Engineer: This site on uridine kinase from Eubacteriales mixes exposed backbone, hydrophobic patches and clustered charges of both signs. A binder has to cover the greasy parts without stranding polar groups away from water.

The target sequence is: MHLISPEELASAIADRLARQPAVLVALDGRCGSGKTTLAAQLAERFPQSITVHTDDFYLPPSRRVTGWESIPCANMDIRRLRDEVVAPARAGQAFSYQAYSCREGAYLPPRPLGPAPLVIVEGSYSHHPSLAPYYDIRIFVTCSPDEQARRLRRREGERYSNFVERWIPLEEGYFVEYGIEEKADFEIVTD

The starting 65-residue minibinder is: MEKKRIVLELTDEQLDLIAVDDEKYMLSQRGPEFLEQLTPEEQERREFERAVRDGDPEALARFFR

Predicted complex (target, then binder):
């Protein structure tokens, strides 16, 4: 286990960019750990990059298997994320996708993107085994259980109990089932 | 391959960017009809946060200023 700096991570990405025409980076990790902020920091550092978020790829409720609430990853359209974003980004191609908005209950208008030298995929389930072989760099973002609880209580208020009862157990089950934390190239601890 | 570890501190304001995971929020709050009456300020904030998440250069510059 090697402790490194954020600058060394940025240098690792920059070194890849100097040697290959397309670099694909994925951030997965614990809710409340700061994944989205870290992706935004990378986007600022690498202005020619494109960021895609997995929360645009939930399945509509009508397309979910019965009992999905207790099955890790069952609410995510992993195949669509792979076919419309991850595979074409790996190939250095332009791509287009329609985000599914849970708020609107509908697919949004197409978002055409790329090609770009760096594509960042951020969000829950981004390191799923169907996606993981496409990435050059897998980053796992985490914090301690106590800090996760403090952040989620502050941010979510009354919704915090749903995270404890539903979302955190689903995420931990996913991490254990597929060895997500162990298989990442980099771990970022945001305590 | 040997995993490399980074320790990084983020402020609470920086952590707040994850303002909405739409599904987790919707399932916790009884679905989309709950959100149909955002104030203009709330709508503006959400649009800004979405632009930051999407990597819009102007939004990024404002967010990290």
């Amino acid at each position: 286990m090697h402790l490194i700096s954020p600058e060394e991570l940025a240098s690792a990405i920059a070194d890849r960019l100097a040697r290959q025409p397309a670099v694909l980076v994925a951030l997965d990790g614990r809710c409340g750990s700061g994944k989205t902020t870290l992706a935004a920091q990378l986007a600022e550092r690498f202005p020619q990059s494109i960021t895609v978020h997995t929360d645009d790829f939930y399945l509509p409720p009508s397309r979910r298997v019965t009992g999905w609430e207790s099955i890790p990853c069952a609410n995510m359209d992993i195949r669509r994320l792979r076919d419309e974003v991850v595979a074409p980004a790996r190939a250095g191609q332009a791509f287009s996708y329609q985000a599914y908005s849970c708020r609107e209950g509908a697919y949004l208008p197409p978002r055409p993107l790329g090609p770009a030298p760096l594509v960042i995929v951020e969000g829950s389930y981004s390191h799923h085994p169907s996606l993981a072989p496409y990435y050059d760099i897998r980053i796992f973002v985490t914090c301690s259980p106590d800090e996760q609880a403090r952040r989620l209580r502050r941010r979510e208020g009354e919704r915090y109990s749903n995270f404890v009862e539903r979302w955190i157990p689903l995420e931990e089950g996913y991490f254990v089932e597929y060895g997500i934390e162990e298989k990442a190239d980099f771990e970022i601890v945001t305590d | 391959m040997e995993k490399k570890r980074i320790v990084l501190e983020l402020t609470d304001e920086q952590l707040d960017l994850i303002a909405v995971d739409d599904e987790k929020y919707m399932l916790s709050q009884r679905g989309p009809e709950f959100l149909e009456q955002l104030t203009p300020e709330e709508q503006e904030r959400r649009e800004f946060e979405r632009a930051v998440r999407d990597g819009d250069p102007e939004a990024l510059a404002r967010f990290f200023r």

Analyst: Every structure and binding effect here is computed, not measured. Edited residues belong to the binder, and the partners they touch belong to the target.

Engineer: What does L8→Y + R53→Y do to the starting design?

Analyst: Loop residue L8 touches P6 and I188 and pairs backbones with V189, while R53 in helix 4 contacts T36 and H53 and salt-bridges D55. The design ranks worse. No reliable pose emerges, so contacts cannot explain why.

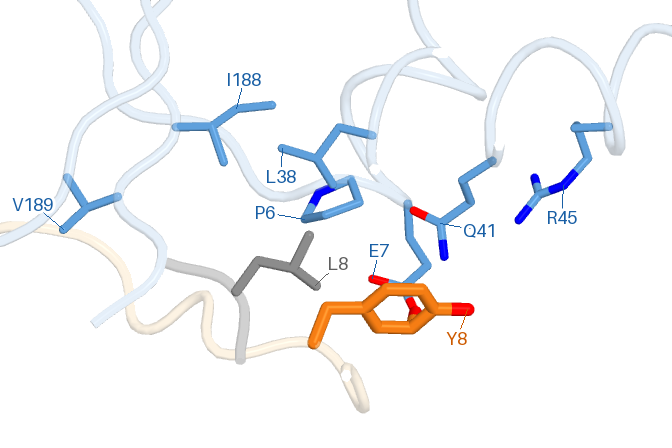
L8→Y, with the old side chain gray, the new one orange, and target residues including P6, I188 and V189 blue. In every panel, a dashed line is a polar contact in that particular model; the description keeps to bonds found in a majority of the models.

Engineer: And V7→W + P32→E?

Analyst: V7 on the binder's strand grazes L3 and V189, and P32 in helix 3 grazes C102 and R103. Predicted affinity falls sharply, and the placement becomes uncertain. Light contact may not mean spare room.

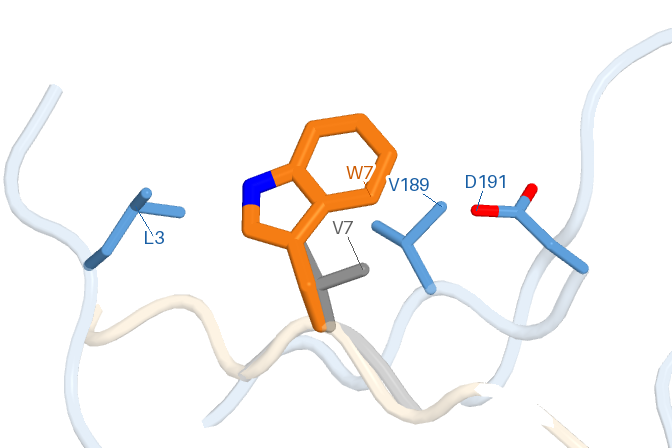
V7→W beside target L3, V189 and D191.

Engineer: What about E9→L + L17→I?

Analyst: Loop residue E9 brushes T190 and D191, and L17 in helix 1 rests on T36. This design badly underperforms in silico, with no dependable pose. Isoleucine's branching near the backbone might strain the helix.

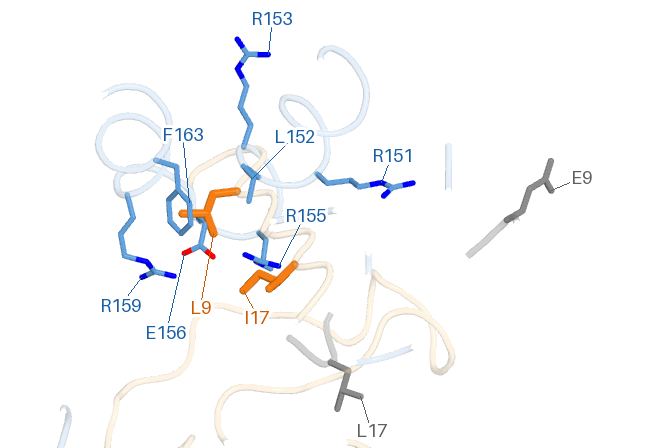
E9→L + L17→I laid onto the earlier pose, with target residues including R151, R155 and F163.

Engineer: How does L38→Y + R53→E fare?

Analyst: Loop residue L38 has no stable partner, while R53 has its bridge to D55. The ranking is essentially unchanged, so the start remains the working design. Y38 hydrogen-bonds to E156 and lies against R159. E53 hydrogen-bonds to H53 but sits near the acidic D55 and E122, and binder R50 and D54 lose salt bridges. Gains and costs may cancel.

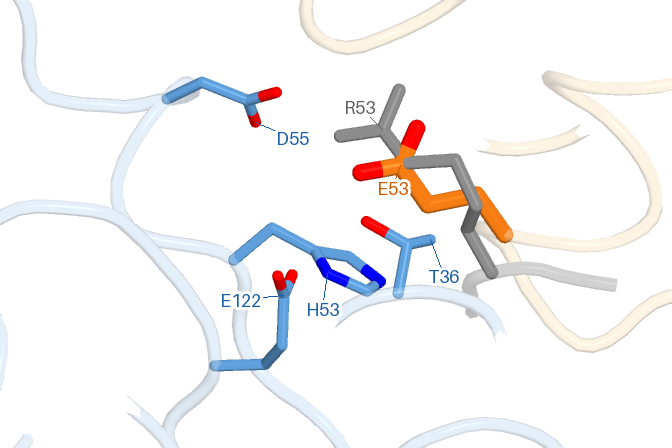
R53→E among target T36, H53, D55 and E122.

Engineer: What happens with Q29→E + R30→Y?

Analyst: Neither of these helix 2 residues steadily touches the target. The pair is predicted to boost binding greatly, and this becomes the working design. In a shifted pose, E29 salt-bridges R166, hydrogen-bonds to W167 and touches N162, while Y30 leans on N162 and hydrogen-bonds to it. A carboxylate suits both arginine's charge and tryptophan's ring NH, and removing a binder arginine may ease repulsion near this basic patch. The credit cannot be divided between the edits.

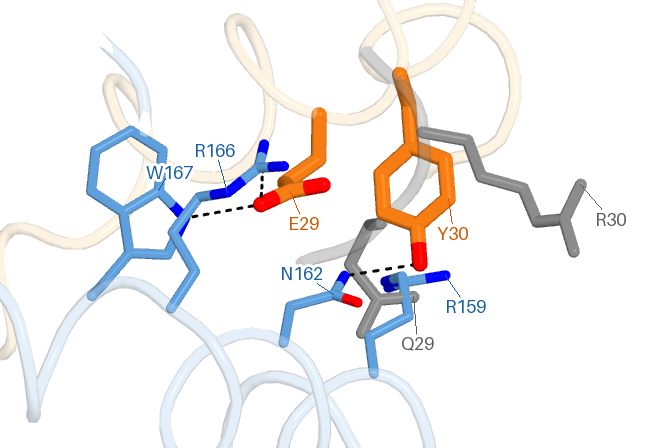
Q29→E + R30→Y with target R159, N162, R166 and W167.

Engineer: From there, what about R5→E + F34→L?

Analyst: Strand residue R5 touches M1 and V189, pairs backbones with H2 and I4, and now salt-bridges E187. F34 in helix 3 lies against R159. The design ranks far worse. The pose moves, leaving E5 just grazing E7, and L34 just grazing R159. Reversing the charge beside E187 plausibly unsettles the strand, and losing the ring may add to the cost.

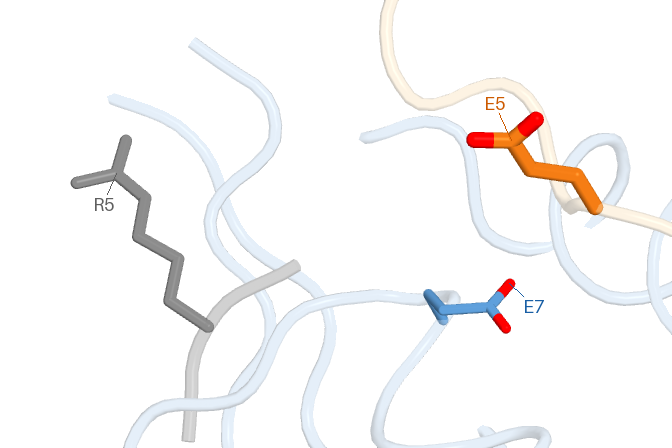
R5→E near target E7.

Engineer: And Y30→R + E47→R?

Analyst: Y30 bonds to N162, while E47 in helix 4 has no regular partner. Predicted affinity falls steeply. Neither arginine finds a lasting contact. That suggests the tyrosine matters, although the second edit prevents a clean test.

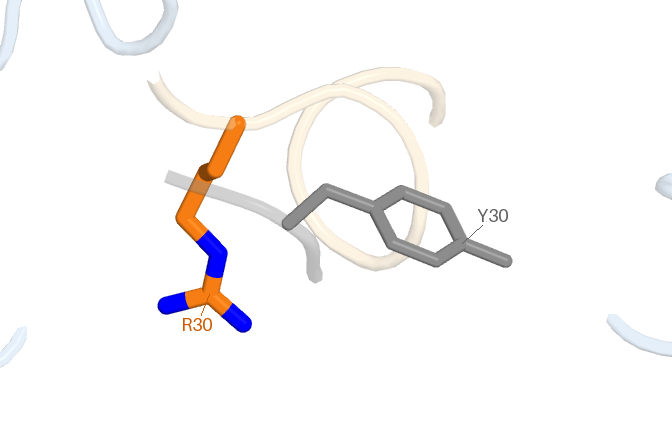
Y30→R, with no target residue close enough to draw.

Engineer: What comes of R5→N + L35→K?

Analyst: R5 ties the strand to H2, I4 and E187, and L35 in helix 3 rests on R103. The edits are predicted to diminish binding greatly. The binder adopts a different pose, with neither new residue engaged. Asparagine cannot supply the salt bridge, and R103 may repel lysine.

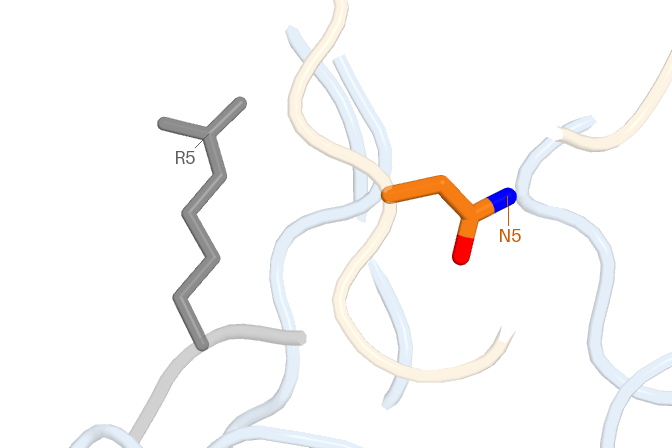
R5→N, with no target residue within drawing range.

Engineer: How about Y25→S + E29→D?

Analyst: Y25 in helix 2 nestles against C31, F163 and W167 and hydrogen-bonds to S124 and E171, while E29 holds R166 and W167. This ranks far worse. The pose shifts, S25 bonds to E156, and D29 has no steady partner. The hydroxyl and the charge both survive, so the missing ring and shorter reach are likely causes.

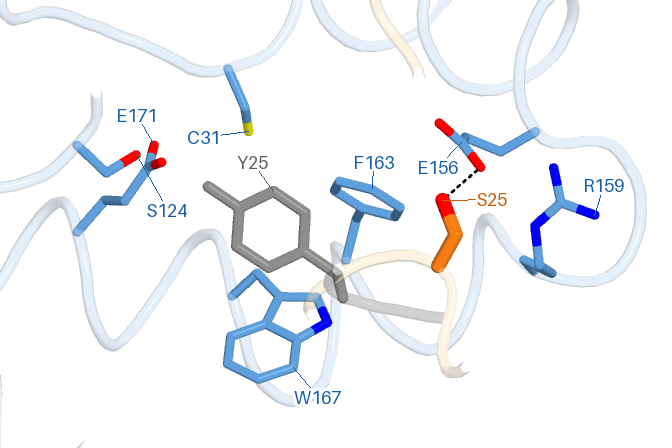
Y25→S with target residues including C31, E156, F163 and W167.

Engineer: What does E2→Y + Y30→N give?

Analyst: E2, in the opening loop, touches M1 and bonds to H2, and Y30 engages N162. The design heavily underperforms in silico. Without a trustworthy pose the cause is unclear, though the result fits a preference for tyrosine at binder position 30.

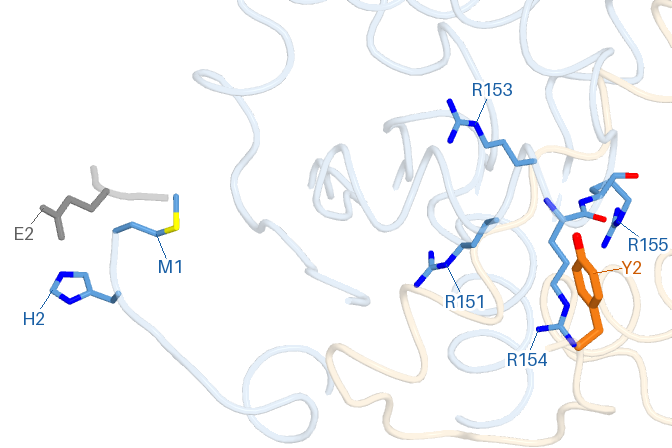
E2→Y laid onto the earlier pose, with target residues including M1 and H2.

Engineer: And E2→D + L10→V?

Analyst: E2 contacts M1 and H2, and loop residue L10 touches T190. Predicted affinity falls a long way. V10 keeps T190, but D2 only brushes D185, and in the shifted pose binder K3 and R5 leave M1. The shorter side chains may loosen the hold on the target's N-terminus.

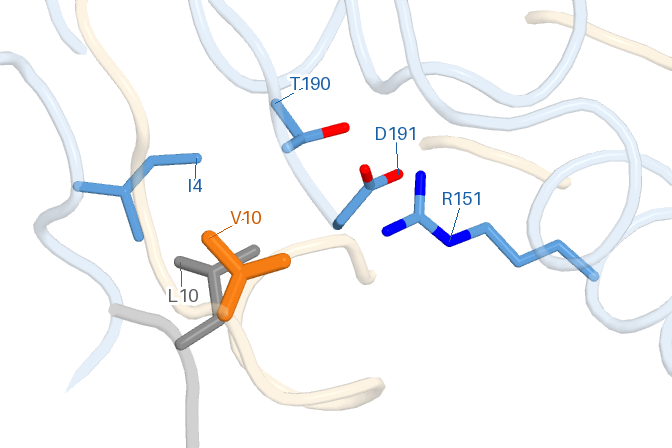
L10→V near target I4, R151, T190 and D191.

Engineer: What about I6→Q + M26→F?

Analyst: Strand residue I6 sits among I4, S5, P6, L9 and I188 and pairs backbones with E187 and V189. M26 in helix 2 touches E156, R159 and F163. The result ranks much worse. F26 keeps those partners and adds N162, whereas Q6 retains only I4. A polar amide in a hydrophobic cluster is the likelier culprit.

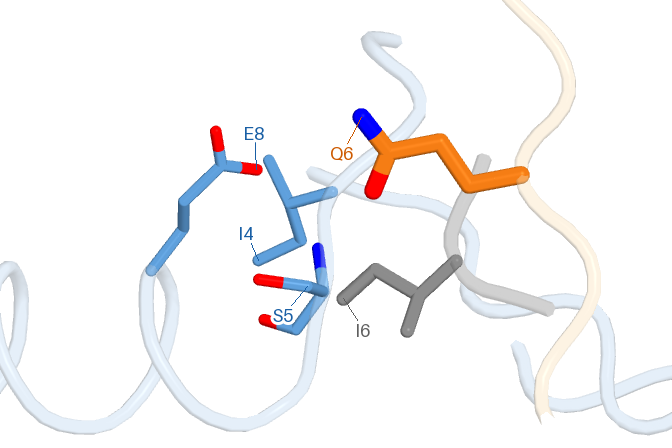
I6→Q beside target I4, S5 and E8.

Engineer: How does K3→L + D16→R do?

Analyst: Loop residue K3 salt-bridges E187 and bonds to the backbones of H2 and E181, and D16 in helix 1 salt-bridges R154. This is predicted to diminish binding severely. L3 still touches A184, F186 and E187 but makes none of those bonds, and R16 is unengaged. Losing two complementary charge pairs probably contributes.

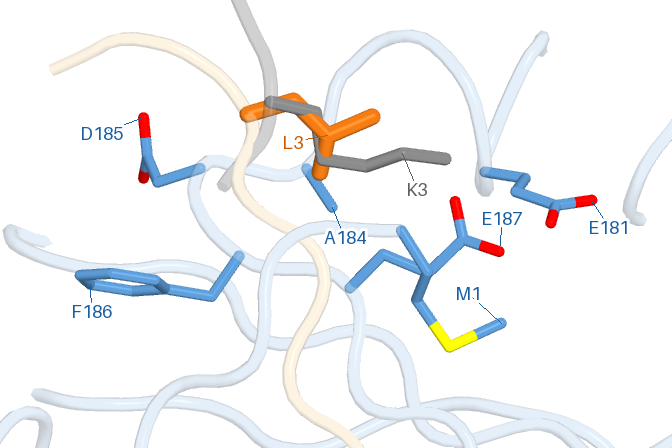
K3→L with target residues including E181, F186 and E187.

Engineer: And E49→V + F63→S?

Analyst: E49 in helix 4 salt-bridges R155, and F63 in helix 5 rests on T37. The design ranks far worse and cannot be placed reliably. Lost contacts or less stable helices could be responsible.

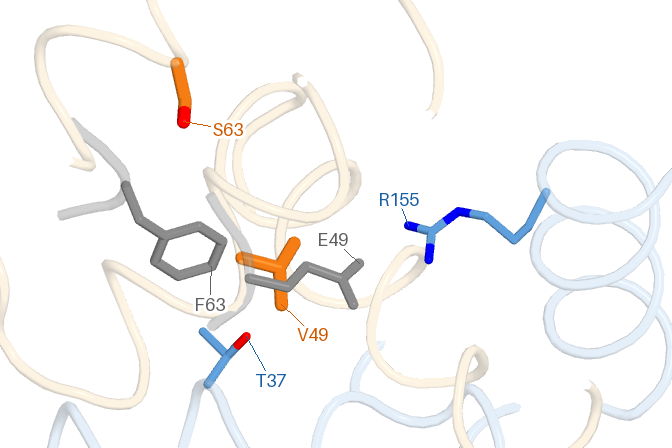
E49→V + F63→S laid onto the earlier pose, with target T37 and R155.

Engineer: What follows from D22→Q + F63→R?

Analyst: D22 in helix 2 touches F163 and the similarly charged E156, while F63 meets T37. Predicted affinity falls sharply. Q22 keeps only F163, and R63 skims A40. Any relief from repulsion seems outweighed, perhaps by the lost aromatic packing.

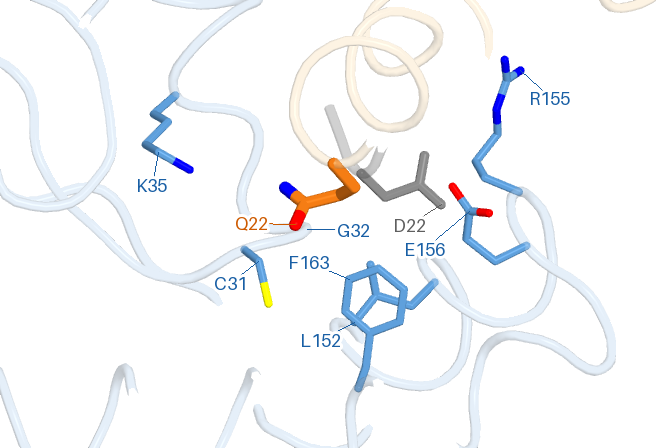
D22→Q with target residues including R155, E156 and F163.

Engineer: How about L10→I + M26→A?

Analyst: L10 touches T190, and M26 spans E156, R159 and F163. This design underperforms in silico by a wide margin. The pose shifts, I10 meets T37, and A26 makes no lasting contact. Alanine is probably too short to fill methionine's space.

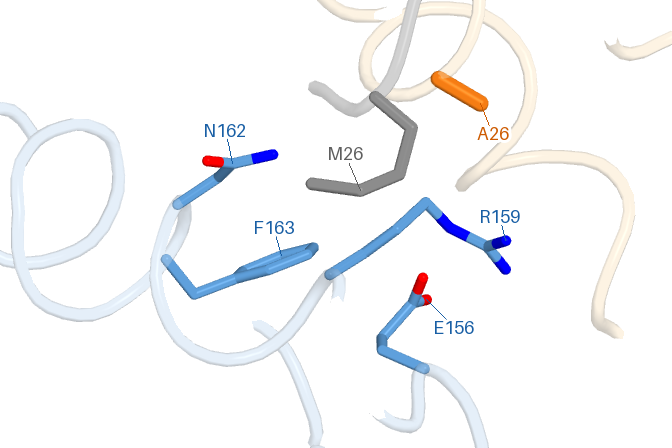
M26→A near target E156, R159, N162 and F163.

Engineer: And R5→L + K24→I?

Analyst: R5 has its backbone pairing and its bridge to E187, while K24 in helix 2 touches D55 and Y58. The design ranks worse. I24 keeps both partners and adds C102, while L5 touches L3 and E187 without arginine's bonds. Hydrophobic contact apparently cannot replace that polar network.

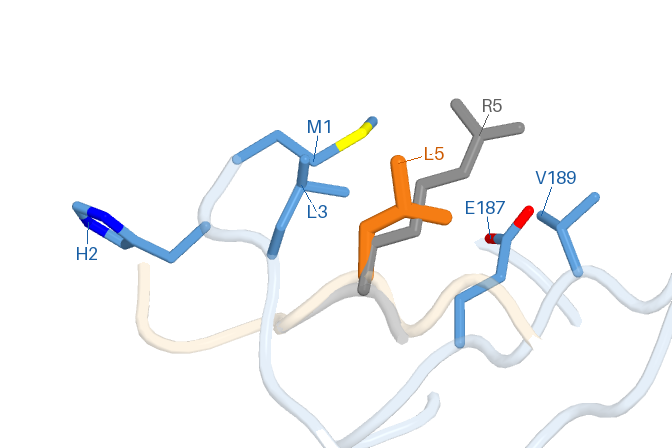
R5→L among target M1, H2, L3, E187 and V189.

Engineer: What does F34→Y + E42→D do?

Analyst: F34 lies against R159, and E42 in helix 4 only grazes R155 and R159. This outperforms the working design in silico and replaces it. Y34 keeps R159 and hydrogen-bonds to E156, while D42 has no steady partner. Adding a hydroxyl while preserving the ring is the likely benefit, though the edits are not tested separately.

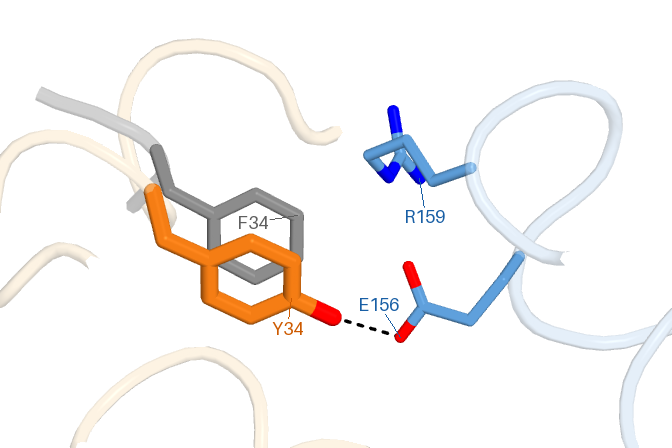
F34→Y beside target E156 and R159.

Engineer: Which design is best overall?

Analyst: The one carrying Q29→E + R30→Y + F34→Y + E42→D. It ranks far better than the start, and its interface is confidently predicted.

Its sequence is: MEKKRIVLELTDEQLDLIAVDDEKYMLSEYGPEYLEQLTPEDQERREFERAVRDGDPEALARFFR

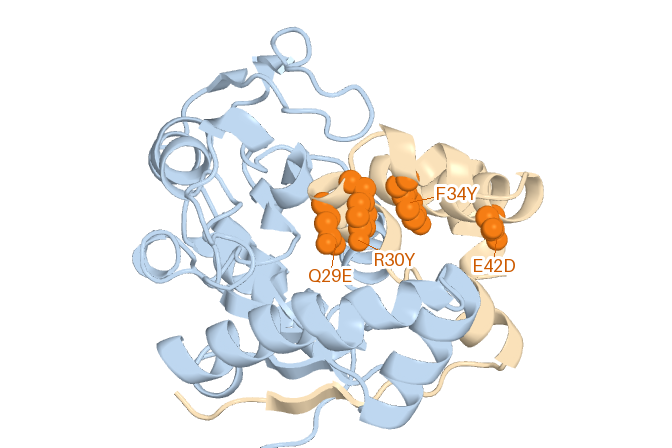
The final complex, with the target pale blue, the binder pale orange, and side chains that differ from the start as orange spheres.

Engineer: So what does this target want from a binder?

Analyst: The predictions favor a strand that pairs backbones with both ends of the target chain. Binder I6 supplies a hydrophobic anchor there, and the basic K3 and R5 meet target E187.

Around target F163 and W167, they favor long or aromatic side chains: binder Y25 for packing and hydrogen bonds, M26 for bulk, and E29 to reach target R166. Tyrosines at binder positions 30 and 34 combine ring contact with hydrogen bonds to target N162 and E156, respectively. Acids at binder positions 16 and 49 complement target R154 and R155.

They disfavor shortening these side chains, making binder position 6 polar, or removing paired charges. Because the edits all come in pairs, each preference at a single position remains an inference.